The chemical problem at this site is a mixed one: a mostly helical surface where an exposed tryptophan and other nonpolar side chains lie among charged ones, and covering the first kind risks cutting the second off from water. The target is an HxlR family transcriptional regulator from Streptomyces, and the binder is a nanobody, numbered sequentially along its chain. All structures and binding effects here are computed predictions, not experimental measurements.

Target: MTRRRQDSDVCGVTAAIAVVDGKWKTALLWLLESGPHRPAELRRRLPGLSEKVLTEALREMAADGLVHREVYDVLPPKTVYSLTAFGRELAEALAPLSDWGHRRLERLAEAARPAS

Starting nanobody, the first baseline: QVQLVESGGGLVQAGGSLRLSCTASGRTSSIHNVAWFRQAPGKERDRVSAINLSMDITWYHDSVKGRFTISRDNAKNTVYLQMNSLKPEDTAVYYCAAARGFGGPSEKYVNYWGQGTQVTVSS

The two are predicted to dock like this:
Amino acid sequence: MTRRRQDSDVCGVTAAIAVVDGKWKTALLWLLESGPHRPAELRRRLPGLSEKVLTEALREMAADGLVHREVYDVLPPKTVYSLTAFGRELAEALAPLSDWGHRRLERLAEAARPAS
Amino acid sequence: QVQLVESGGGLVQAGGSLRLSCTASGRTSSIHNVAWFRQAPGKERDRVSAINLSMDITWYHDSVKGRFTISRDNAKNTVYLQMNSLKPEDTAVYYCAAARGFGGPSEKYVNYWGQGTQVTVSS
Repeated sequence: MTRRRQDSDVCGVTAAIAVVDGKWKTALLWLLESGPHRPAELRRRLPGLSEKVLTEALREMAADGLVHREVYDVLPPKTVYSLTAFGRELAEALAPLSDWGHRRLERLAEAARPAS
Repeated sequence: QVQLVESGGGLVQAGGSLRLSCTASGRTSSIHNVAWFRQAPGKERDRVSAINLSMDITWYHDSVKGRFTISRDNAKNTVYLQMNSLKPEDTAVYYCAAARGFGGPSEKYVNYWGQGTQVTVSS
């Protein structure tokens, strides 16, 4: 019996990176870790972030289980985004990676300096 | 390994202004998030404002929006809190807090605390 096993494994690191892939998602995680936000507040704090791009990023983050969208029954209707427990776990998991990344940026900046 | 020192507190009349300073020493290159907290007597410690030094993003509690501004001077390893239009409700001990990691300046993630500086706003 010589049947090859299918190679369809998924790496946990690759899976984690996939949910923060994109220009704005790490900044959105940072802001939402600070507390719940309305979409207009997020746009004000992130210059260059269009309403269309924000809406798509938040929808993707919600689909990944990272954020919760709440709509309050007031006039006009009020929408607020917050981190889920799973989203907070991801933010915590990013801390050592962020530290490593900052050390990398320091190395790049040092390599680009003129000899002083 | 990082020490934080606050300064600039004091007594001020309602409607006045103060500027708090938080100066870091030691391994300051590891600090990427700085926040100001405050605690009034008998109350829980509240987050007032925060700055992500890497992304240059700021955050403010709704009670201080438009009145307080957080900023930084990298050459001096100092973060400032400019407090305008002060109210008696702003009376508290103000603490500088710093975190190494990515996450927001939630108290849960704070690595270093200053000793605090008193701000008193008289009516």

## Design 1: N52G+G104A

The binder's Asn52, in CDR2, rests against target Trp30, while Gly104 in CDR3 grazes Trp30 and Glu33. Predicted binding is weaker. The variant has no reliable docked position, so lost packing at 52 cannot be separated from crowding at 104.

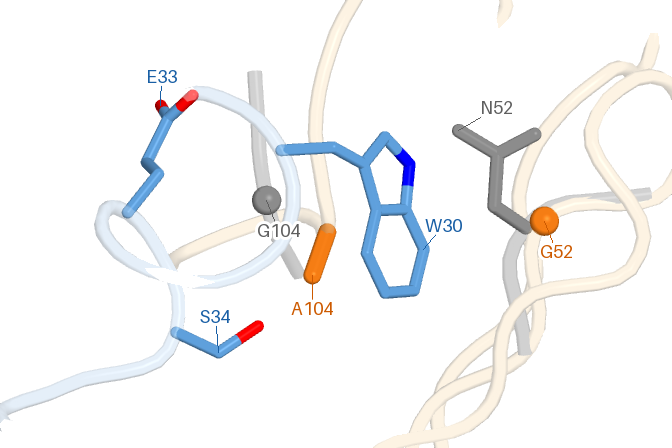
N52G+G104A near target Trp30, Glu33 and Ser34, with old side chains gray, new ones orange and target residues blue. Dashes in these pictures mark polar contacts in a single prediction; the text counts only contacts that most of the models share.

## Design 2: M55W

Met55 in CDR2 lies against the target's Thr26, Ala27 and Trp30. The modelled interface deteriorates. Tryptophan reaches the same residues, but binder Ile57 loses target Ala27, suggesting that the ring displaces a neighbor without covering anything new.

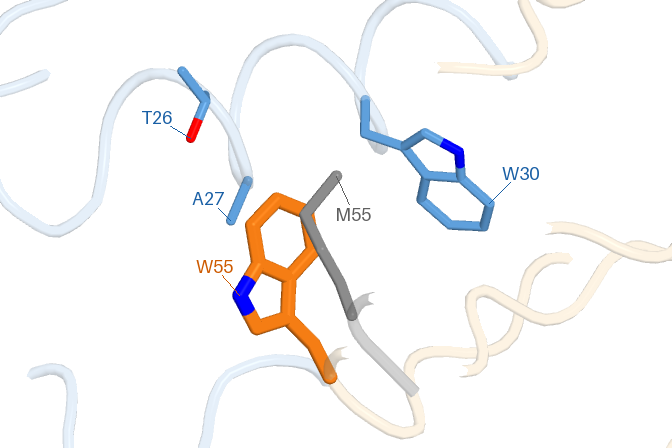
M55W with target Thr26, Ala27 and Trp30.

## Design 3: N33E

Asn33 in CDR1 hydrogen-bonds to target Trp30. The mutation is predicted to be harmless but no improvement, and the baseline stays. Glutamate keeps the bond and adds some packing, perhaps offset by the cost of sheltering a charge.

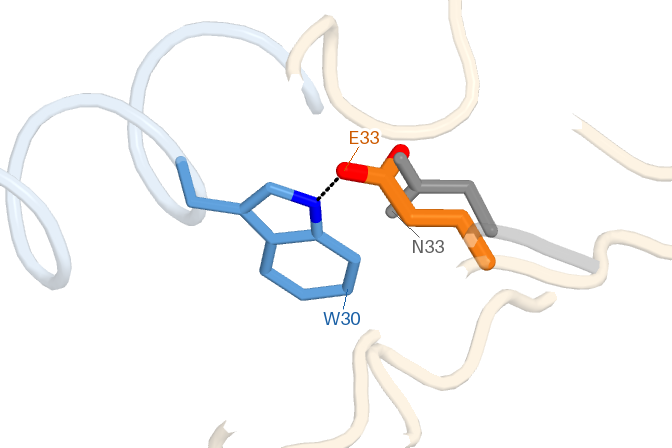
N33E beside target Trp30.

## Design 4: W59N

Trp59 in CDR2 covers the target's Trp30 and Ser34. Its replacement is predicted to be harmful. Asparagine still touches both and bonds to the Trp30 backbone, but hydrogen bonds from binder Arg47 to target Ser34 and binder Ser54 to target His102 disappear. The new bond probably cannot repay these losses and the missing ring.

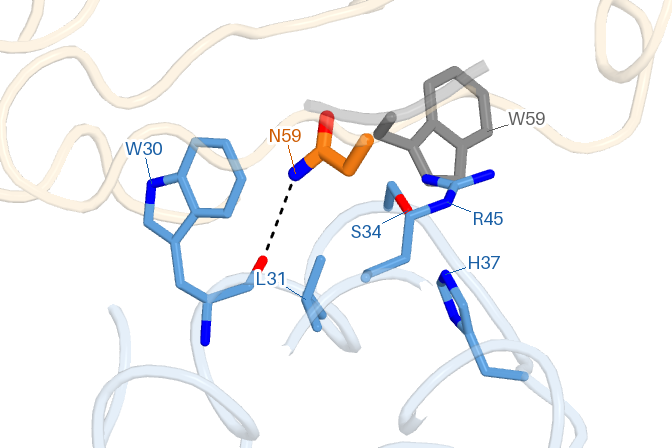
W59N with target Trp30, Leu31, Ser34, His37 and Arg45.

## Design 5: N33M

Methionine replaces the binder asparagine that bonds to target Trp30, and predicted binding weakens. It only skims the ring, and binder Met55 loses its contact there too. A new salt bridge from binder Arg100 to target Asp99 does not compensate, so position 33 seems to need a hydrogen-bond acceptor.

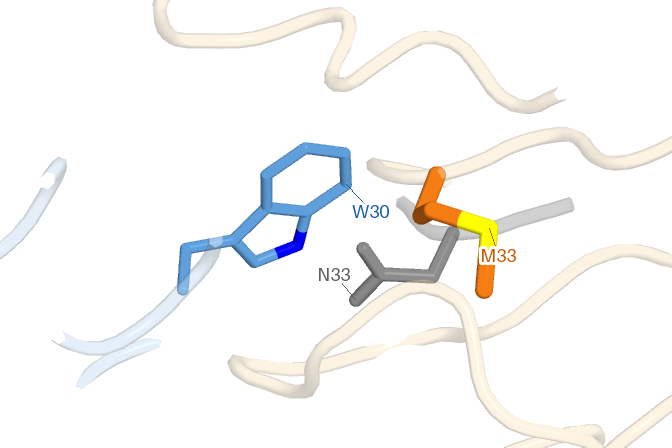
N33M beside target Trp30.

## Design 6: G104E

Here the binder's Gly104, in light contact with target Trp30 and Glu33, changes alone. The modelled interface deteriorates sharply, and no dependable binding position emerges. There may be no room for a side chain, and an acid would also face the target's glutamate.

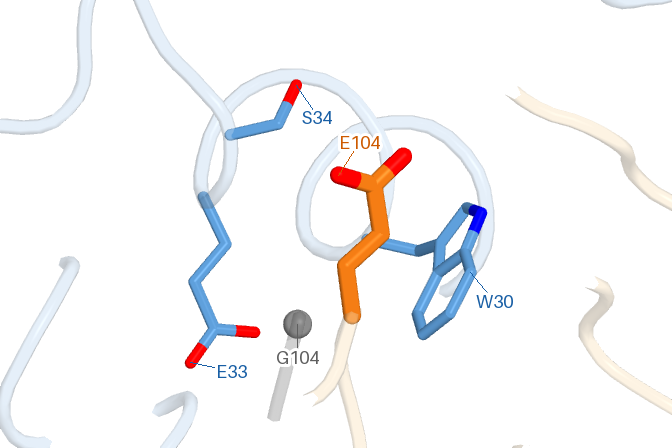
G104E near target Trp30, Glu33 and Ser34.

## Design 7: S29D+N52F+G104L

Ser29 in CDR1 brushes target Glu106, while binder Asn52 and Gly104 both meet target Trp30. Predicted binding is much weaker, again with the docking uncertain. The blame cannot be divided, but uncharged alanine and leucine have now both accompanied this problem, hinting that space or backbone shape matters at 104.

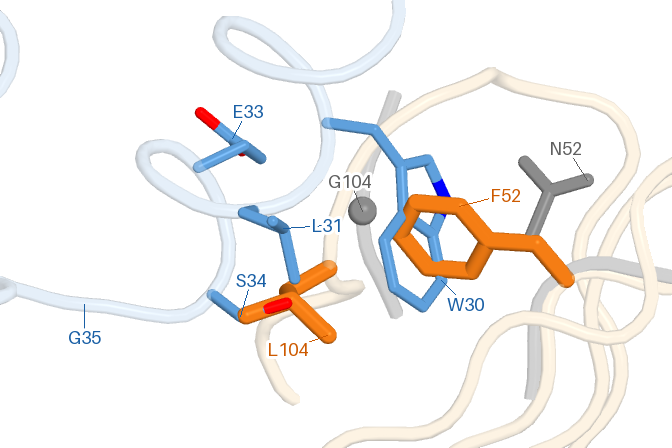
G104L and N52F, laid onto the baseline's pose, with target Trp30, Leu31, Glu33, Ser34 and Gly35.

## Design 8: I57M+P105Q

Ile57 in CDR2 nestles among the target's Ala27, Trp30, Leu31 and Leu46, and Pro105 in CDR3 leans on Trp30. Together the mutations are predicted to be harmful. Methionine keeps those partners and glutamine bonds to the Trp30 backbone, yet binder Ser54, Met55 and Tyr109 each lose a contact. More flexible residues may hold the loops less well.

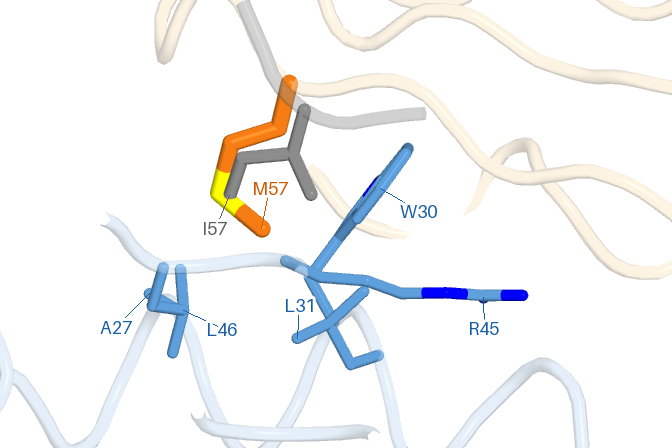
I57M with target Ala27, Trp30, Leu31, Arg45 and Leu46.

## Design 9: S29T+I57V+G103T

Besides binder Ser29, near target Glu106, and Ile57 in its nonpolar patch, this changes Gly103, which grazes target Trp30 and Glu33. Predicted binding is weaker. The threonines make only glancing contacts, valine misses target Ala27 and Leu46, and binder Phe102 and Pro105 lose some packing. Underfilling at 57 is one plausible cause.

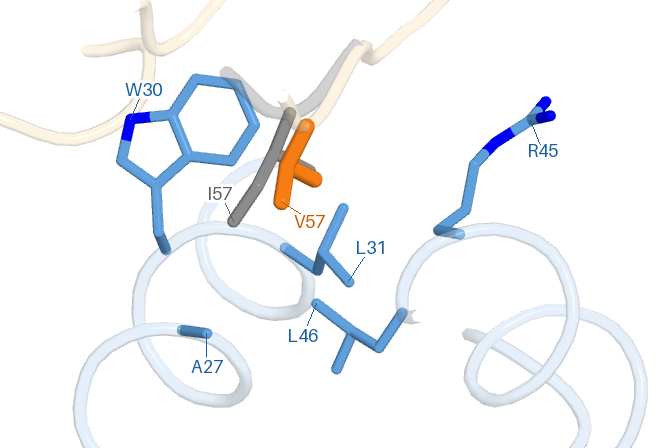
I57V with target Ala27, Trp30, Leu31, Arg45 and Leu46.

## Design 10: G101N+G103S+K108R

In CDR3, Gly101 lightly touches target Ala95 and Ser98, Gly103 skims Trp30 and Glu33, and Lys108 pairs with Glu92. The modelled interface deteriorates. Arginine preserves the salt bridge and asparagine settles against Ala95, but binder Phe102 leaves target Ala91 and the Ser54 bond to target His102 goes. A shifted loop could be responsible.

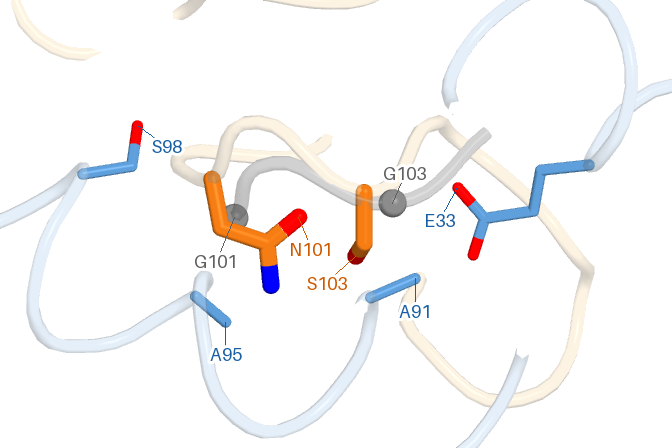
G103S and G101N with target Glu33, Ala91, Ala95 and Ser98.

## Design 11: A50K+I51E+W59T

In CDR2, Ala50 sits against target Trp30, Ile51 hardly reaches it, and Trp59 spans Trp30 and Ser34. The modelled interface improves, making this the baseline. Lys50 lies along Trp30, bonds to its backbone and forms a salt bridge with target Glu33, which framework Arg47 now also engages. Thr59 hydrogen-bonds to target Ser34, while Glu51 stays peripheral.

Charge pairing likely outweighs the lost Ser54 bond to target His102, though no mutation is isolated. Removing the ring at 59, costly in design 4, may work here because lysine occupies some of the space.

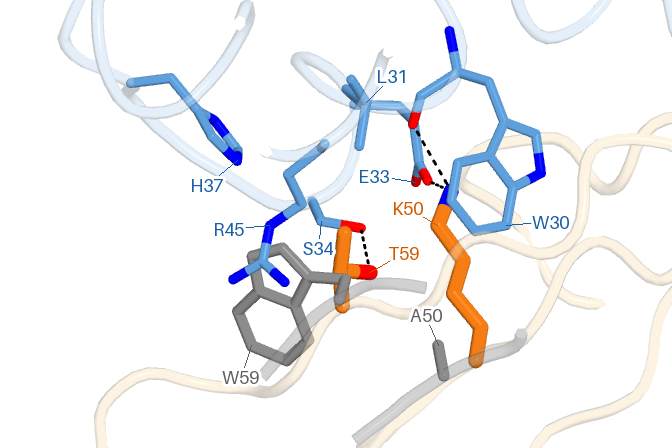
W59T and A50K with target Trp30, Leu31, Glu33, Ser34, His37 and Arg45.

## Design 12: N33E

The binder's Asn33 still bonds to target Trp30 in the new baseline. This time glutamate is predicted to be helpful, and it is carried forward. It makes the same bond, so contacts do not explain the gain. Possibly the newly introduced Lys50 balances a charge that brought no benefit in design 3.

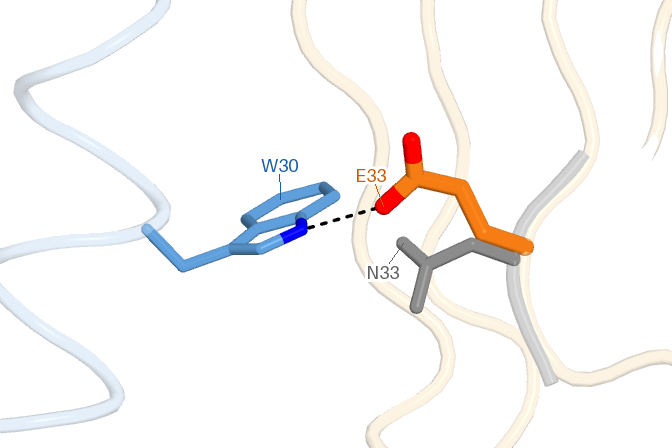
N33E beside target Trp30.

## Design 13: G103L+Y109T

In CDR3, Gly103 now brushes target Ala95, and Tyr109 lies across Glu92, Ala95 and Pro96. Predicted binding is stronger, and both mutations join the baseline. Leucine just reaches target Glu33, threonine retains only Ala95, and CDR2 sheds some packing. The contacts leave the gain unexplained, though CDR3 may sit more comfortably.

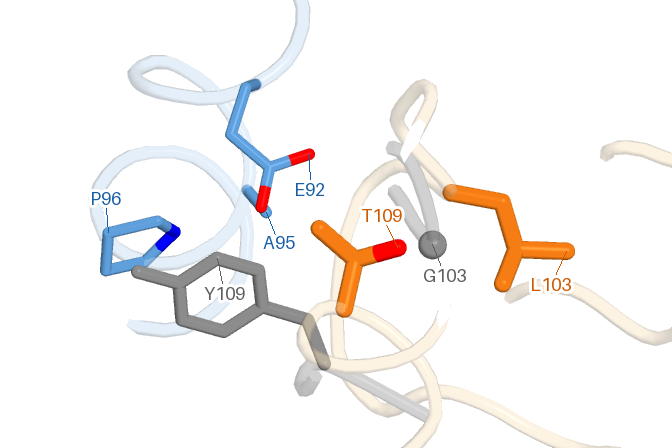
Y109T and G103L with target Glu92, Ala95 and Pro96.

## Design 14: S30V+L103Q

Ser30 in CDR1 has no lasting target contact, and binder Leu103 only grazes target Glu33. Predicted binding is essentially unchanged, so the baseline stands. Valine finds no partner and glutamine merely skims target Trp30 and Glu33, suggesting that neither side chain bears much load.

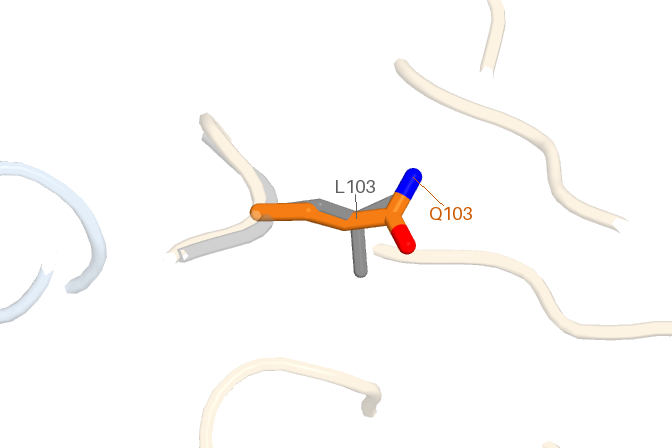
L103Q, with no target residue close enough to draw.

## Design 15: P105L

The binder's Pro105 now fits among target Glu33, Arg88, Ala91 and Glu92. Leucine is predicted to be harmful. It makes no steady contact, and binder Ser106 loses a hydrogen bond to Glu92. Proline's ring probably both fills this spot and positions its neighbor.

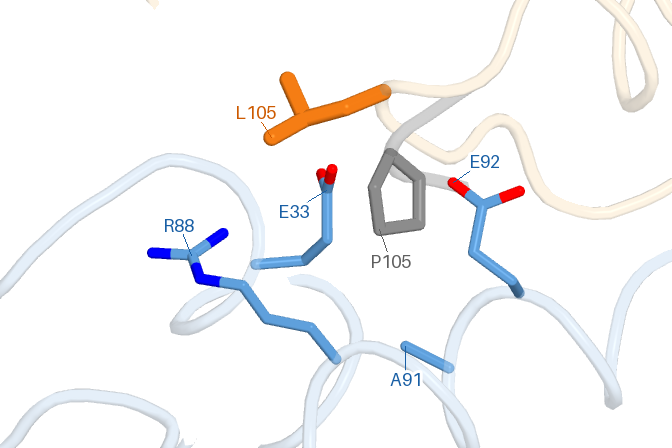
P105L with target Glu33, Arg88, Ala91 and Glu92.

## Design 16: I57M+S106D

Binder Ile57 contacts target Trp30 and Arg45, while Ser106 bonds to target Glu92 through backbone and side chain. The modelled interface deteriorates. Methionine trades Arg45 for Leu31 and Leu46, aspartate puts a negative charge beside Glu92 in place of the bonds, and binder Pro105 loses most of its packing. Repulsion is the likelier culprit, although methionine is never tested alone.

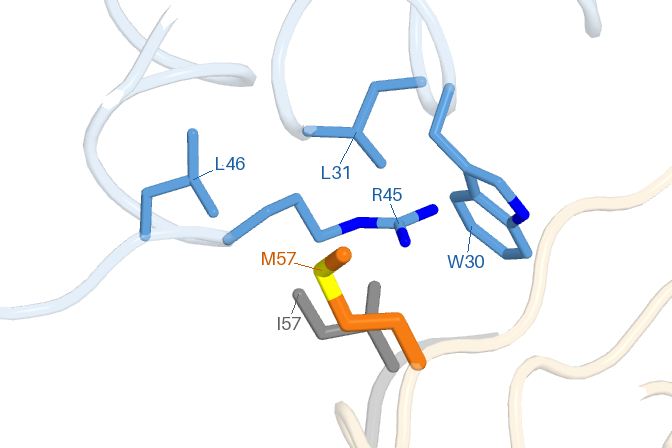
I57M with target Trp30, Leu31, Arg45 and Leu46.

## What this target wants

The best is design 13, carrying N33E+A50K+I51E+W59T+G103L+Y109T. Its predicted binding is far stronger than at the start, and its interface is modelled with confidence.

Final nanobody: QVQLVESGGGLVQAGGSLRLSCTASGRTSSIHEVAWFRQAPGKERDRVSKENLSMDITTYHDSVKGRFTISRDNAKNTVYLQMNSLKPEDTAVYYCAAARGFLGPSEKTVNYWGQGTQVTVSS

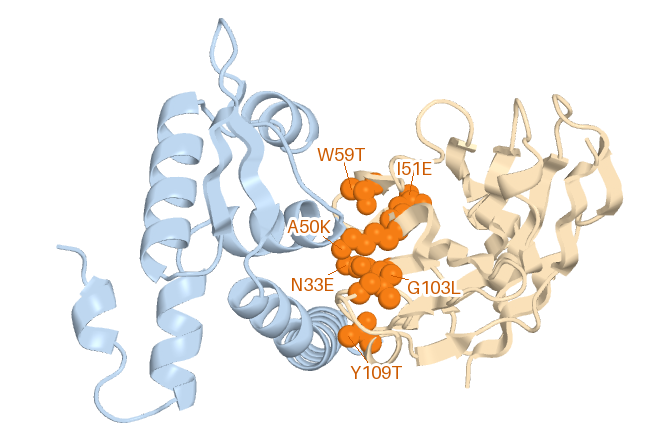
The whole final complex, target pale blue and binder pale orange, with mutated side chains as orange spheres.

The predictions favor surrounding target Trp30 with the binder's Lys50, Asn52, Met55, Ile57 and Phe102, plus a hydrogen-bond acceptor at 33, preferably glutamate once Lys50 is present. Around that core, they favor complementary polar groups: binder Arg47 and Lys50 for target Glu33, Thr59 for target Ser34, Arg100 for target Asp99, and Ser106, supported by Pro105, for target Glu92.

They disfavor tryptophan at binder position 55, methionine at 33, asparagine alone at 59 and replacing Pro105. Glycine is the safest choice at 104. On evidence from combined mutations only, it also seems best to keep Asn52 and Ile57 and to avoid an acid at 106.